The target is a DUF1203 domain-containing protein from Actinomycetes, possibly a single domain of it: MTTVHAIDPAHLDAVRAAGDDGHGNALRPFPASGDGEPLRCCLRYARAGEAIGLISYAPLPGPSVWREVGPVYVHAETCAGWRSDGLPDELRRGPRVLRTYRPDGTMNYAHNTLADDDQDLEPLLDKLLALPDVGAVHVRTVLPQCFLYAVTA

The starting design is a 65-residue minibinder: MSKNDKLILKYFRKMLEFIFKELGLDINSEEFEKVFNKYKDKALEYFKKGKMNQLEAMIIQYLQS

Modelled complex:
Amino acid sequence: MTTVHAIDPAHLDAVRAAGDDGHGNALRPFPASGDGEPLRCCLRYARAGEAIGLISYAPLPGPSVWREVGPVYVHAETCAGWRSDGLPDELRRGPRVLRTYRPDGTMNYAHNTLADDDQDLEPLLDKLLALPDVGAVHVRTVLPQCFLYAVTA
Amino acid sequence: MSKNDKLILKYFRKMLEFIFKELGLDINSEEFEKVFNKYKDKALEYFKKGKMNQLEAMIIQYLQS
């Protein structure tokens, strides 16, 4: 029904090969603390001691006036990636910002919304993606508003 | 006020508490409530426009000036 998109593995492998995120920042691996580091390559929290990096990433294809570049945690080395059906178990509940876009990639202000603490995102995402003027939803953290993953019908 | 607006303001209050704590300011002060009320309409607008990071920066600038 809904499709969840982690960051494209080809993009991350290019970042790893270059040692650079394409936004002026070096990829500098460090051991994860294990204290709330959601990995956008595989859509789970990092375990303490895993080699990870903090890089800049733009989830919208450019050019767009709504294009944002922001921080995302990724594994420092190629990993198994995201391969499951449905929402990622560790990242499927609120609180979350749900930022909506039209099929043409413009931001849909009228449908931007927020999921409350412990609210399962799936029913809300299903409702949003059923709307003809919603082509994609970005799930973001609430307080730093960092990108987690995109969802399409 | 819609349910969505109430939720936005709930999380805006949490953002403001974090800002106050990081700056060493008292979250139980009259200034906290004054700043919350000063910016609550902007919080509703900026959330809907995807600009909450800009609002956070604006409030930090105000408190440090």

The site centres on target strands carrying V97, T113 and L114. Around them lie Y109 on a helix, N112 in a loop, the acidic pair D116 and D117, and a loop running from V142 to C146. The binder meets this surface with three helices. All structures here are computed, as is every verdict on whether a substitution helps, hurts or leaves binding alone; nothing is measured. Each variant is built on and compared with the working design, the best one so far.

Changing M to H at position 52, in the binder's third helix, is predicted to diminish binding sharply. M52 rests against target Q145, and with histidine the binder has no reliable placement. A stiffer, more polar ring may fit poorly where methionine can flex.

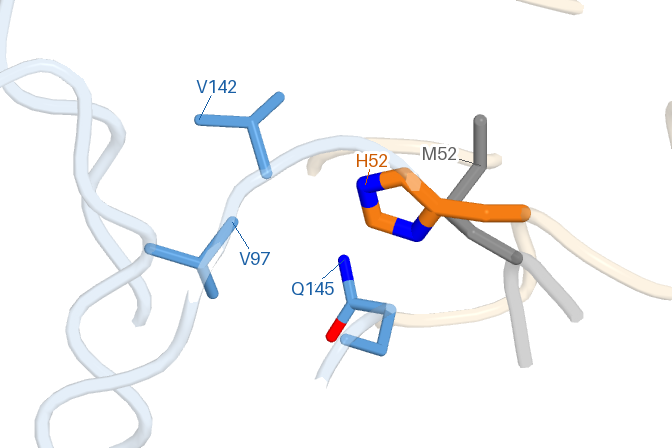
M to H at position 52 near target V97, V142 and Q145, with the old side chain gray, the new one orange and target residues blue. Here and below, any dashes link polar atoms that lie close in one sampled model; the text follows the consensus of the predictions, so the two can differ.

With Y to T at position 11, in the first helix, the variant comes out far behind in the prediction. Y11 lies against target P95, L114 and V142 and hydrogen-bonds to D116 and the D117 backbone. Threonine is probably too short to do both jobs, and no dependable complex emerges.

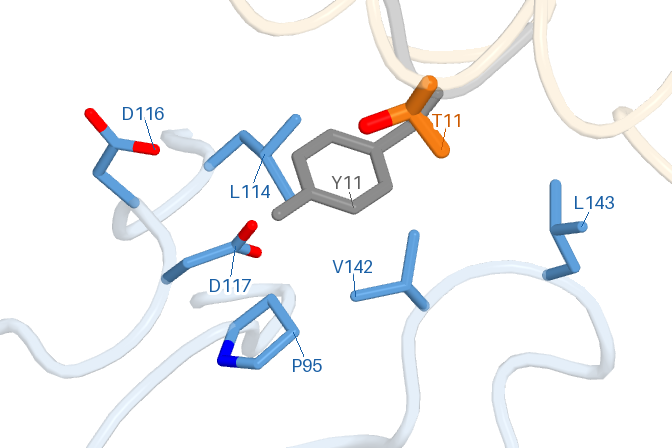
Y to T at position 11, among target P95, L114, D116, D117 and V142.

Q to E at position 61, in the third helix, is predicted to boost binding and enters the working design. The substitution adds a negative charge, but neither residue keeps contact with the target, so the interface does not explain the gain.

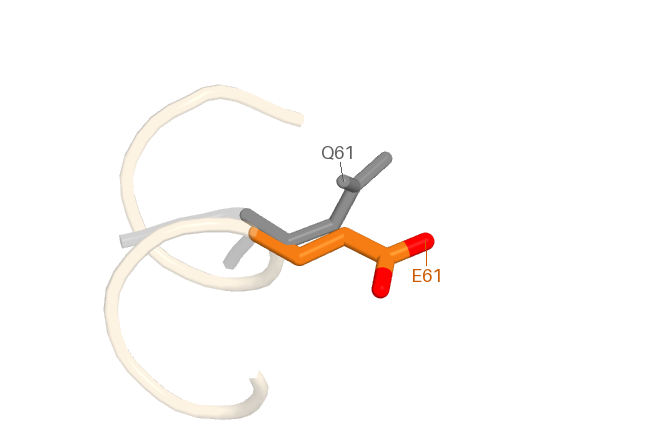
Q to E at position 61, with no target residue near enough to draw.

N to R at position 53, also in the third helix, comes out about level in the prediction and is not kept. N53 grazes target P144 and Q145. Arginine hydrogen-bonds to the P144 backbone but brings its positive charge near target R140, while binder Y11 loses its packing against D116. These effects may cancel.

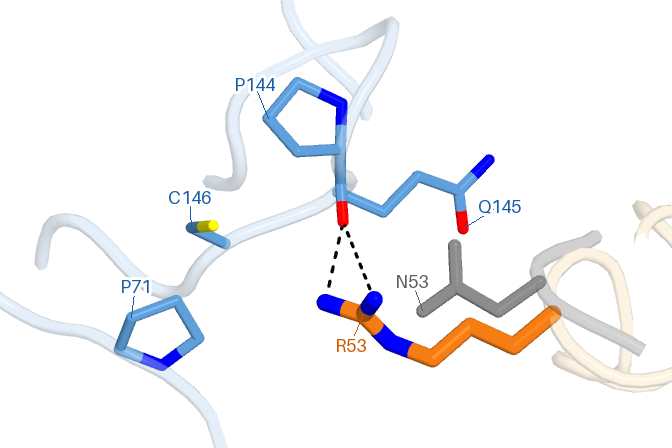
N to R at position 53, beside target P144, Q145 and C146.

One variant combines K to E at position 14, F to Q at position 47 and G to D at position 50, and it falls far behind in the prediction. F47, in the second helix, normally covers target V97, N112, T113 and L114. First-helix K14 only brushes target L143, and loop residue G50 skims E68, R99, M107 and N112. The variant cannot be placed with confidence. Losing the aromatic ring is a plausible cause, though no substitution is isolated.

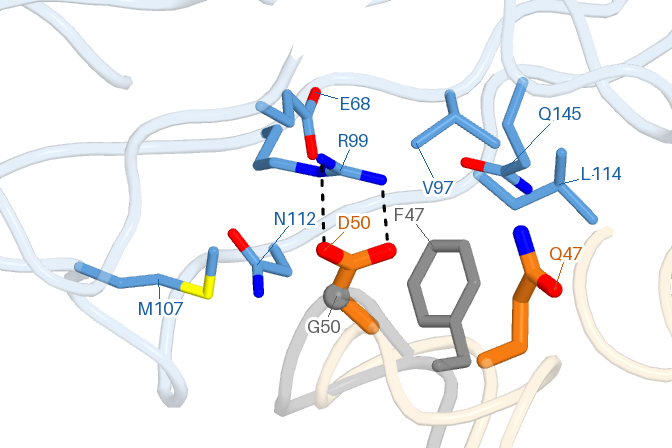
F to Q at position 47 and G to D at position 50, with target E68, V97, R99, N112 and L114.

L to F at position 7, in the first helix, is predicted to diminish binding greatly. Leucine sits against target L114 and D116, whereas phenylalanine leaves the binding arrangement uncertain. Both are hydrophobic, so the ring's size or shape is the likely problem.

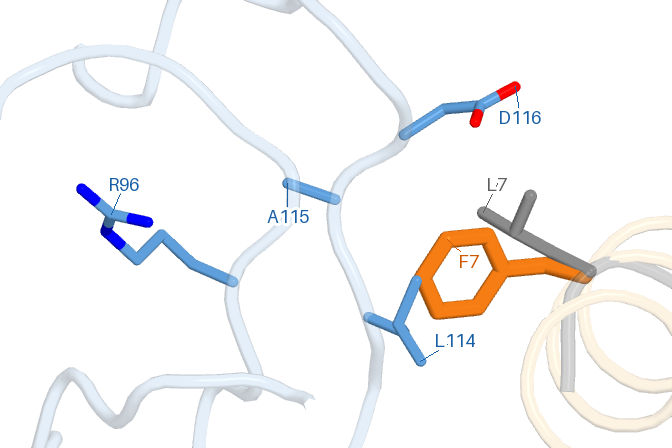
L to F at position 7, overlaid on the earlier design's pose near target L114, A115 and D116.

Together, N to Y at position 4, K to Y at position 10 and Y to W at position 11 put the design far behind in the prediction. In this stretch of the first helix, N4 hydrogen-bonds to target T113, K10 forms a salt bridge with D116, and Y11 bonds to D116 and the D117 backbone. No trustworthy pose remains. Added bulk, the lost charge and the missing hydroxyl at position 11 could each contribute.

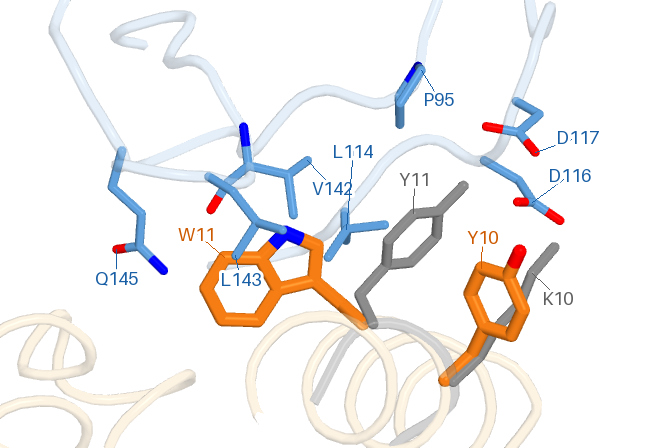
K to Y at position 10 and Y to W at position 11, overlaid on the earlier pose near target P95, L114, D116 and D117.

N to Q at position 4 comes out ahead in the prediction and is carried forward. Asparagine touches and hydrogen-bonds to target T113, while glutamine bonds to the L114 backbone. Its extra methylene probably lets the same amide reach the strand's main chain, a relatively fixed partner.

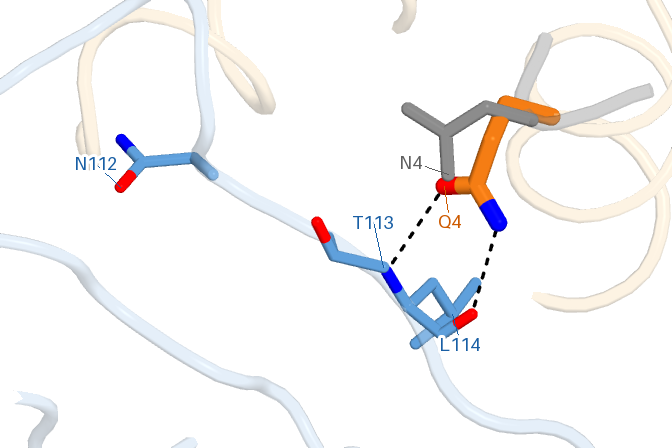
N to Q at position 4, alongside target N112, T113 and L114.

I to P at position 27 leaves predicted binding essentially unchanged, and the working design stays as it is. Neither residue steadily touches the target, and this binder loop seems to tolerate proline's restricted backbone.

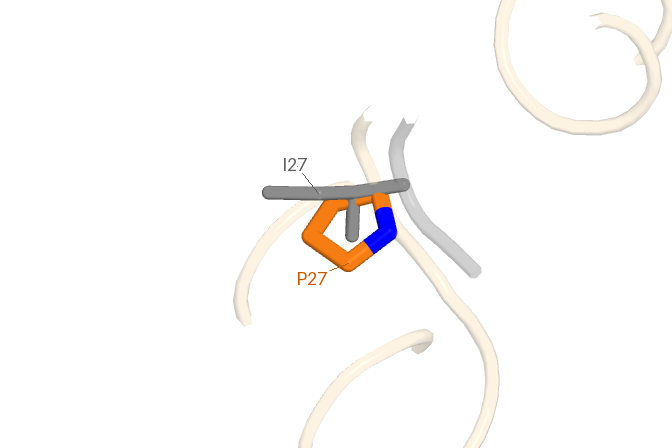
I to P at position 27, with no target residue within drawing range.

Combining Q to F at position 4, F to W at position 47 and K to L at position 48 is predicted to diminish binding severely. Phenylalanine cannot make Q4's hydrogen bond to target L114, and tryptophan may crowd the V97 to L114 surface that F47 covers. Second-helix K48 bonds to target N112 through its own backbone, which leucine could in principle also do. Without a credible modelled complex, the cause stays open.

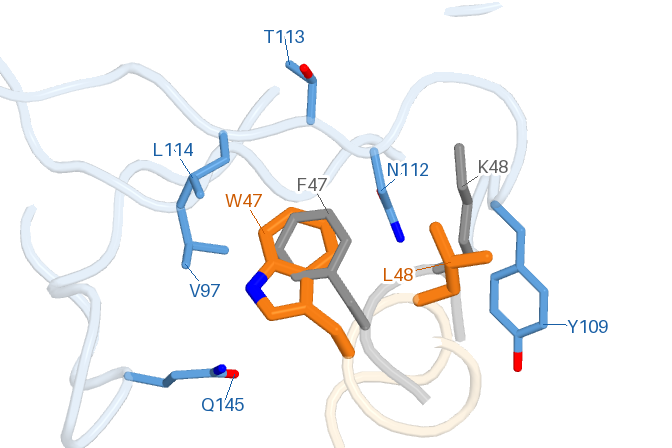
F to W at position 47 and K to L at position 48, near target V97, Y109, N112 and L114.

On its own, K to F at position 48 comes out far behind in the prediction. The new ring occupies target V97, N112, T113 and L114, the patch F47 held, and the backbone bond to N112 disappears. The binder shifts: F47 moves toward target V142 and Q145, and K49 leaves target Y109. The neighbouring rings appear to compete for one patch.

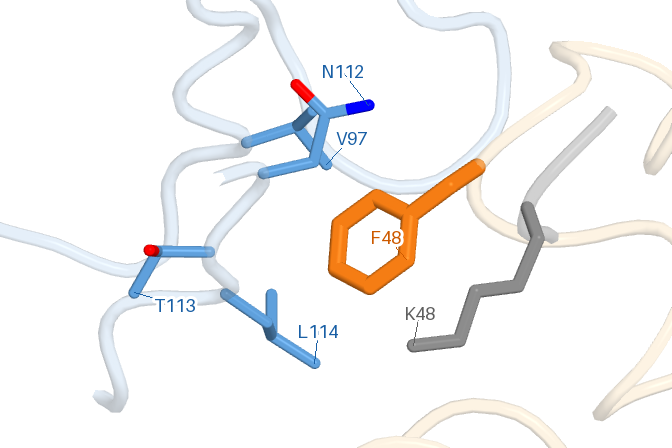
K to F at position 48 near target V97, N112, T113 and L114, with the old binder overlaid on the new pose.

F to Y at position 47 is predicted to diminish binding substantially. Tyrosine keeps target V97 and L114 but loses N112 and T113. Its hydroxyl may be hard to accommodate, nudging the ring off part of the patch.

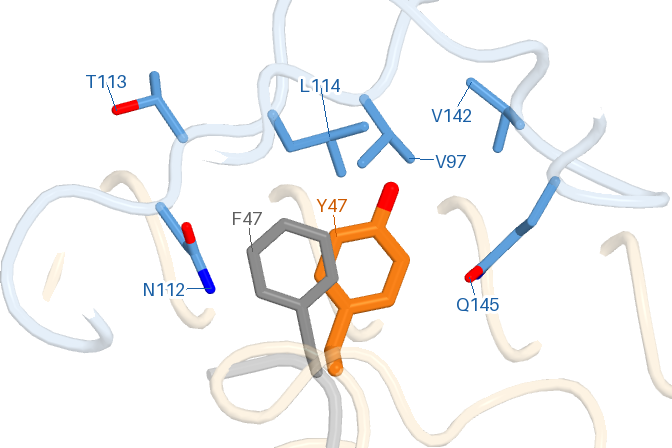
F to Y at position 47, with target V97, N112, T113 and L114.

The variant with Y to N at position 11, K to L at position 48 and K to S at position 49 lands far behind in the prediction. N11 still touches target L114 and V142 but gives up P95 and the hydrogen bonds to D116 and D117. L48 takes over F47's patch as the binder shifts and F47 moves toward target V142 and Q145. S49 stays against target Y109. The shift resembles that with F48, suggesting that a hydrophobic residue here draws the binder out of register, though the losses at position 11 may matter as much.

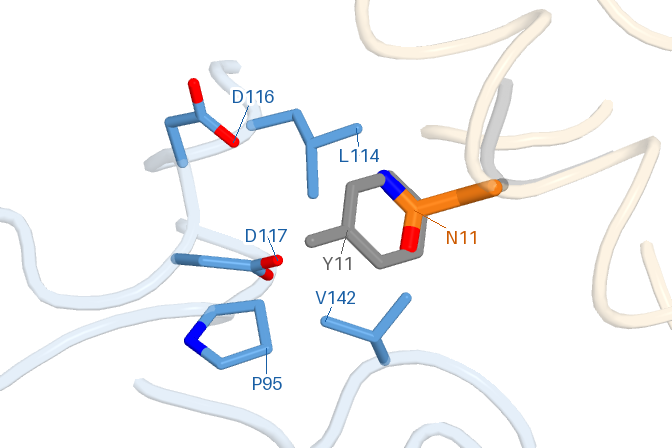
Y to N at position 11, facing target P95, L114, D116, D117 and V142.

Made together, F to N at position 18, I to P at position 27 and N to R at position 53 are predicted to boost binding, and all join the working design. R53 hydrogen-bonds to the backbones of target P144 and Q145 and lies against Q145, despite nearby R140. In the first helix, N18 lightly touches target L143 where F18 had no lasting contact, and K14 replaces M15 against L143. P27 makes no steady contact. The substitutions at 27 and 53 were each neutral alone, the latter in an earlier background, so the gain may come from N18 or from the combination.

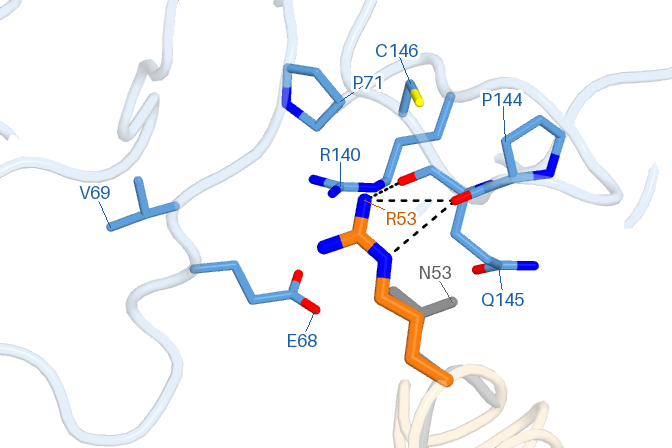
N to R at position 53, with target R140, P144, Q145 and C146.

L to K at position 7 comes out far behind in the prediction. Lysine gains a salt bridge to target D116 but abandons L114. Binder K10 loses its own bridge to D116, and Y11 trades its bonds to D116 and the D117 backbone for a different one to D117. The new charge seems to disrupt an established network.

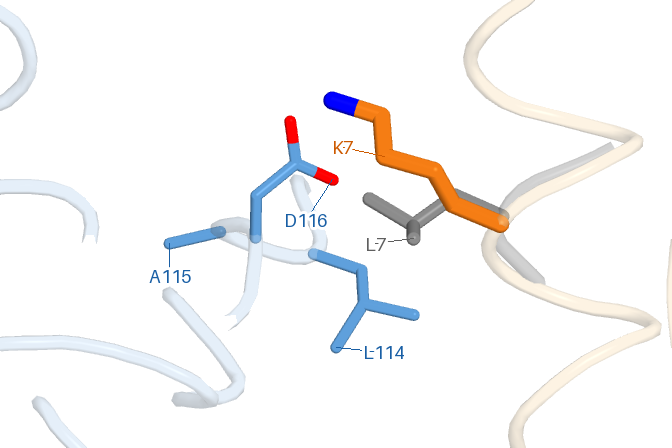
L to K at position 7, next to target L114, A115 and D116.

L to R at position 7 is predicted to diminish binding markedly. Arginine keeps both of leucine's packing partners and adds a hydrogen bond to the target L114 backbone and a salt bridge to D116. Yet binder Y11 again loses its bonds to D116 and the D117 backbone, which suggests that these outweigh the new contacts.

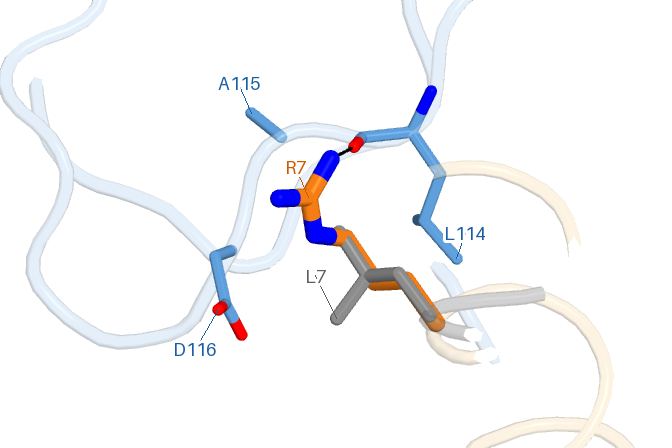
L to R at position 7, next to target L114, A115 and D116.

The best design overall carries N to Q at position 4, F to N at position 18, I to P at position 27, N to R at position 53 and Q to E at position 61. It comes out far ahead of the start in the prediction, with a confidently modelled interface: MSKQDKLILKYFRKMLENIFKELGLDPNSEEFEKVFNKYKDKALEYFKKGKMRQLEAMIIEYLQS

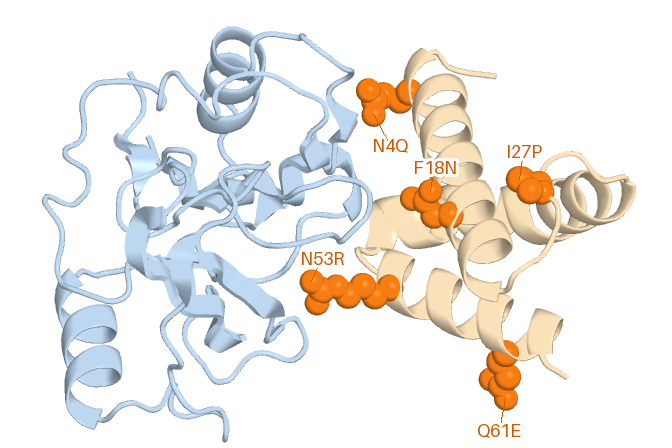
The whole final complex, with the target pale blue, the binder pale orange and side chains that differ from the start as orange spheres.

The predictions favor a binder that surrounds target L114 with closely fitted side chains: leucine at 7, tyrosine at 11 and phenylalanine at 47. Tyrosine supplies both packing and hydrogen bonds to the acidic loop, while position 47 prefers a ring without a hydroxyl. Glutamine at 4 reaches the L114 backbone, and methionine at 52 lies against target Q145. Binder K10 pairs with target D116, K14 meets L143 and K49 meets Y109, though none is tested alone. R53 reaches the backbone of target P144 and Q145 but is favored only in company with N18 and P27, and E61 helps for reasons the contacts do not reveal.

The predictions argue against an aromatic or positively charged residue at 7, a short side chain at 11, histidine at 52, and replacing K48 with a hydrophobic residue that can compete with F47. Extra contacts are best avoided when they displace F47 or break Y11's hydrogen bonds.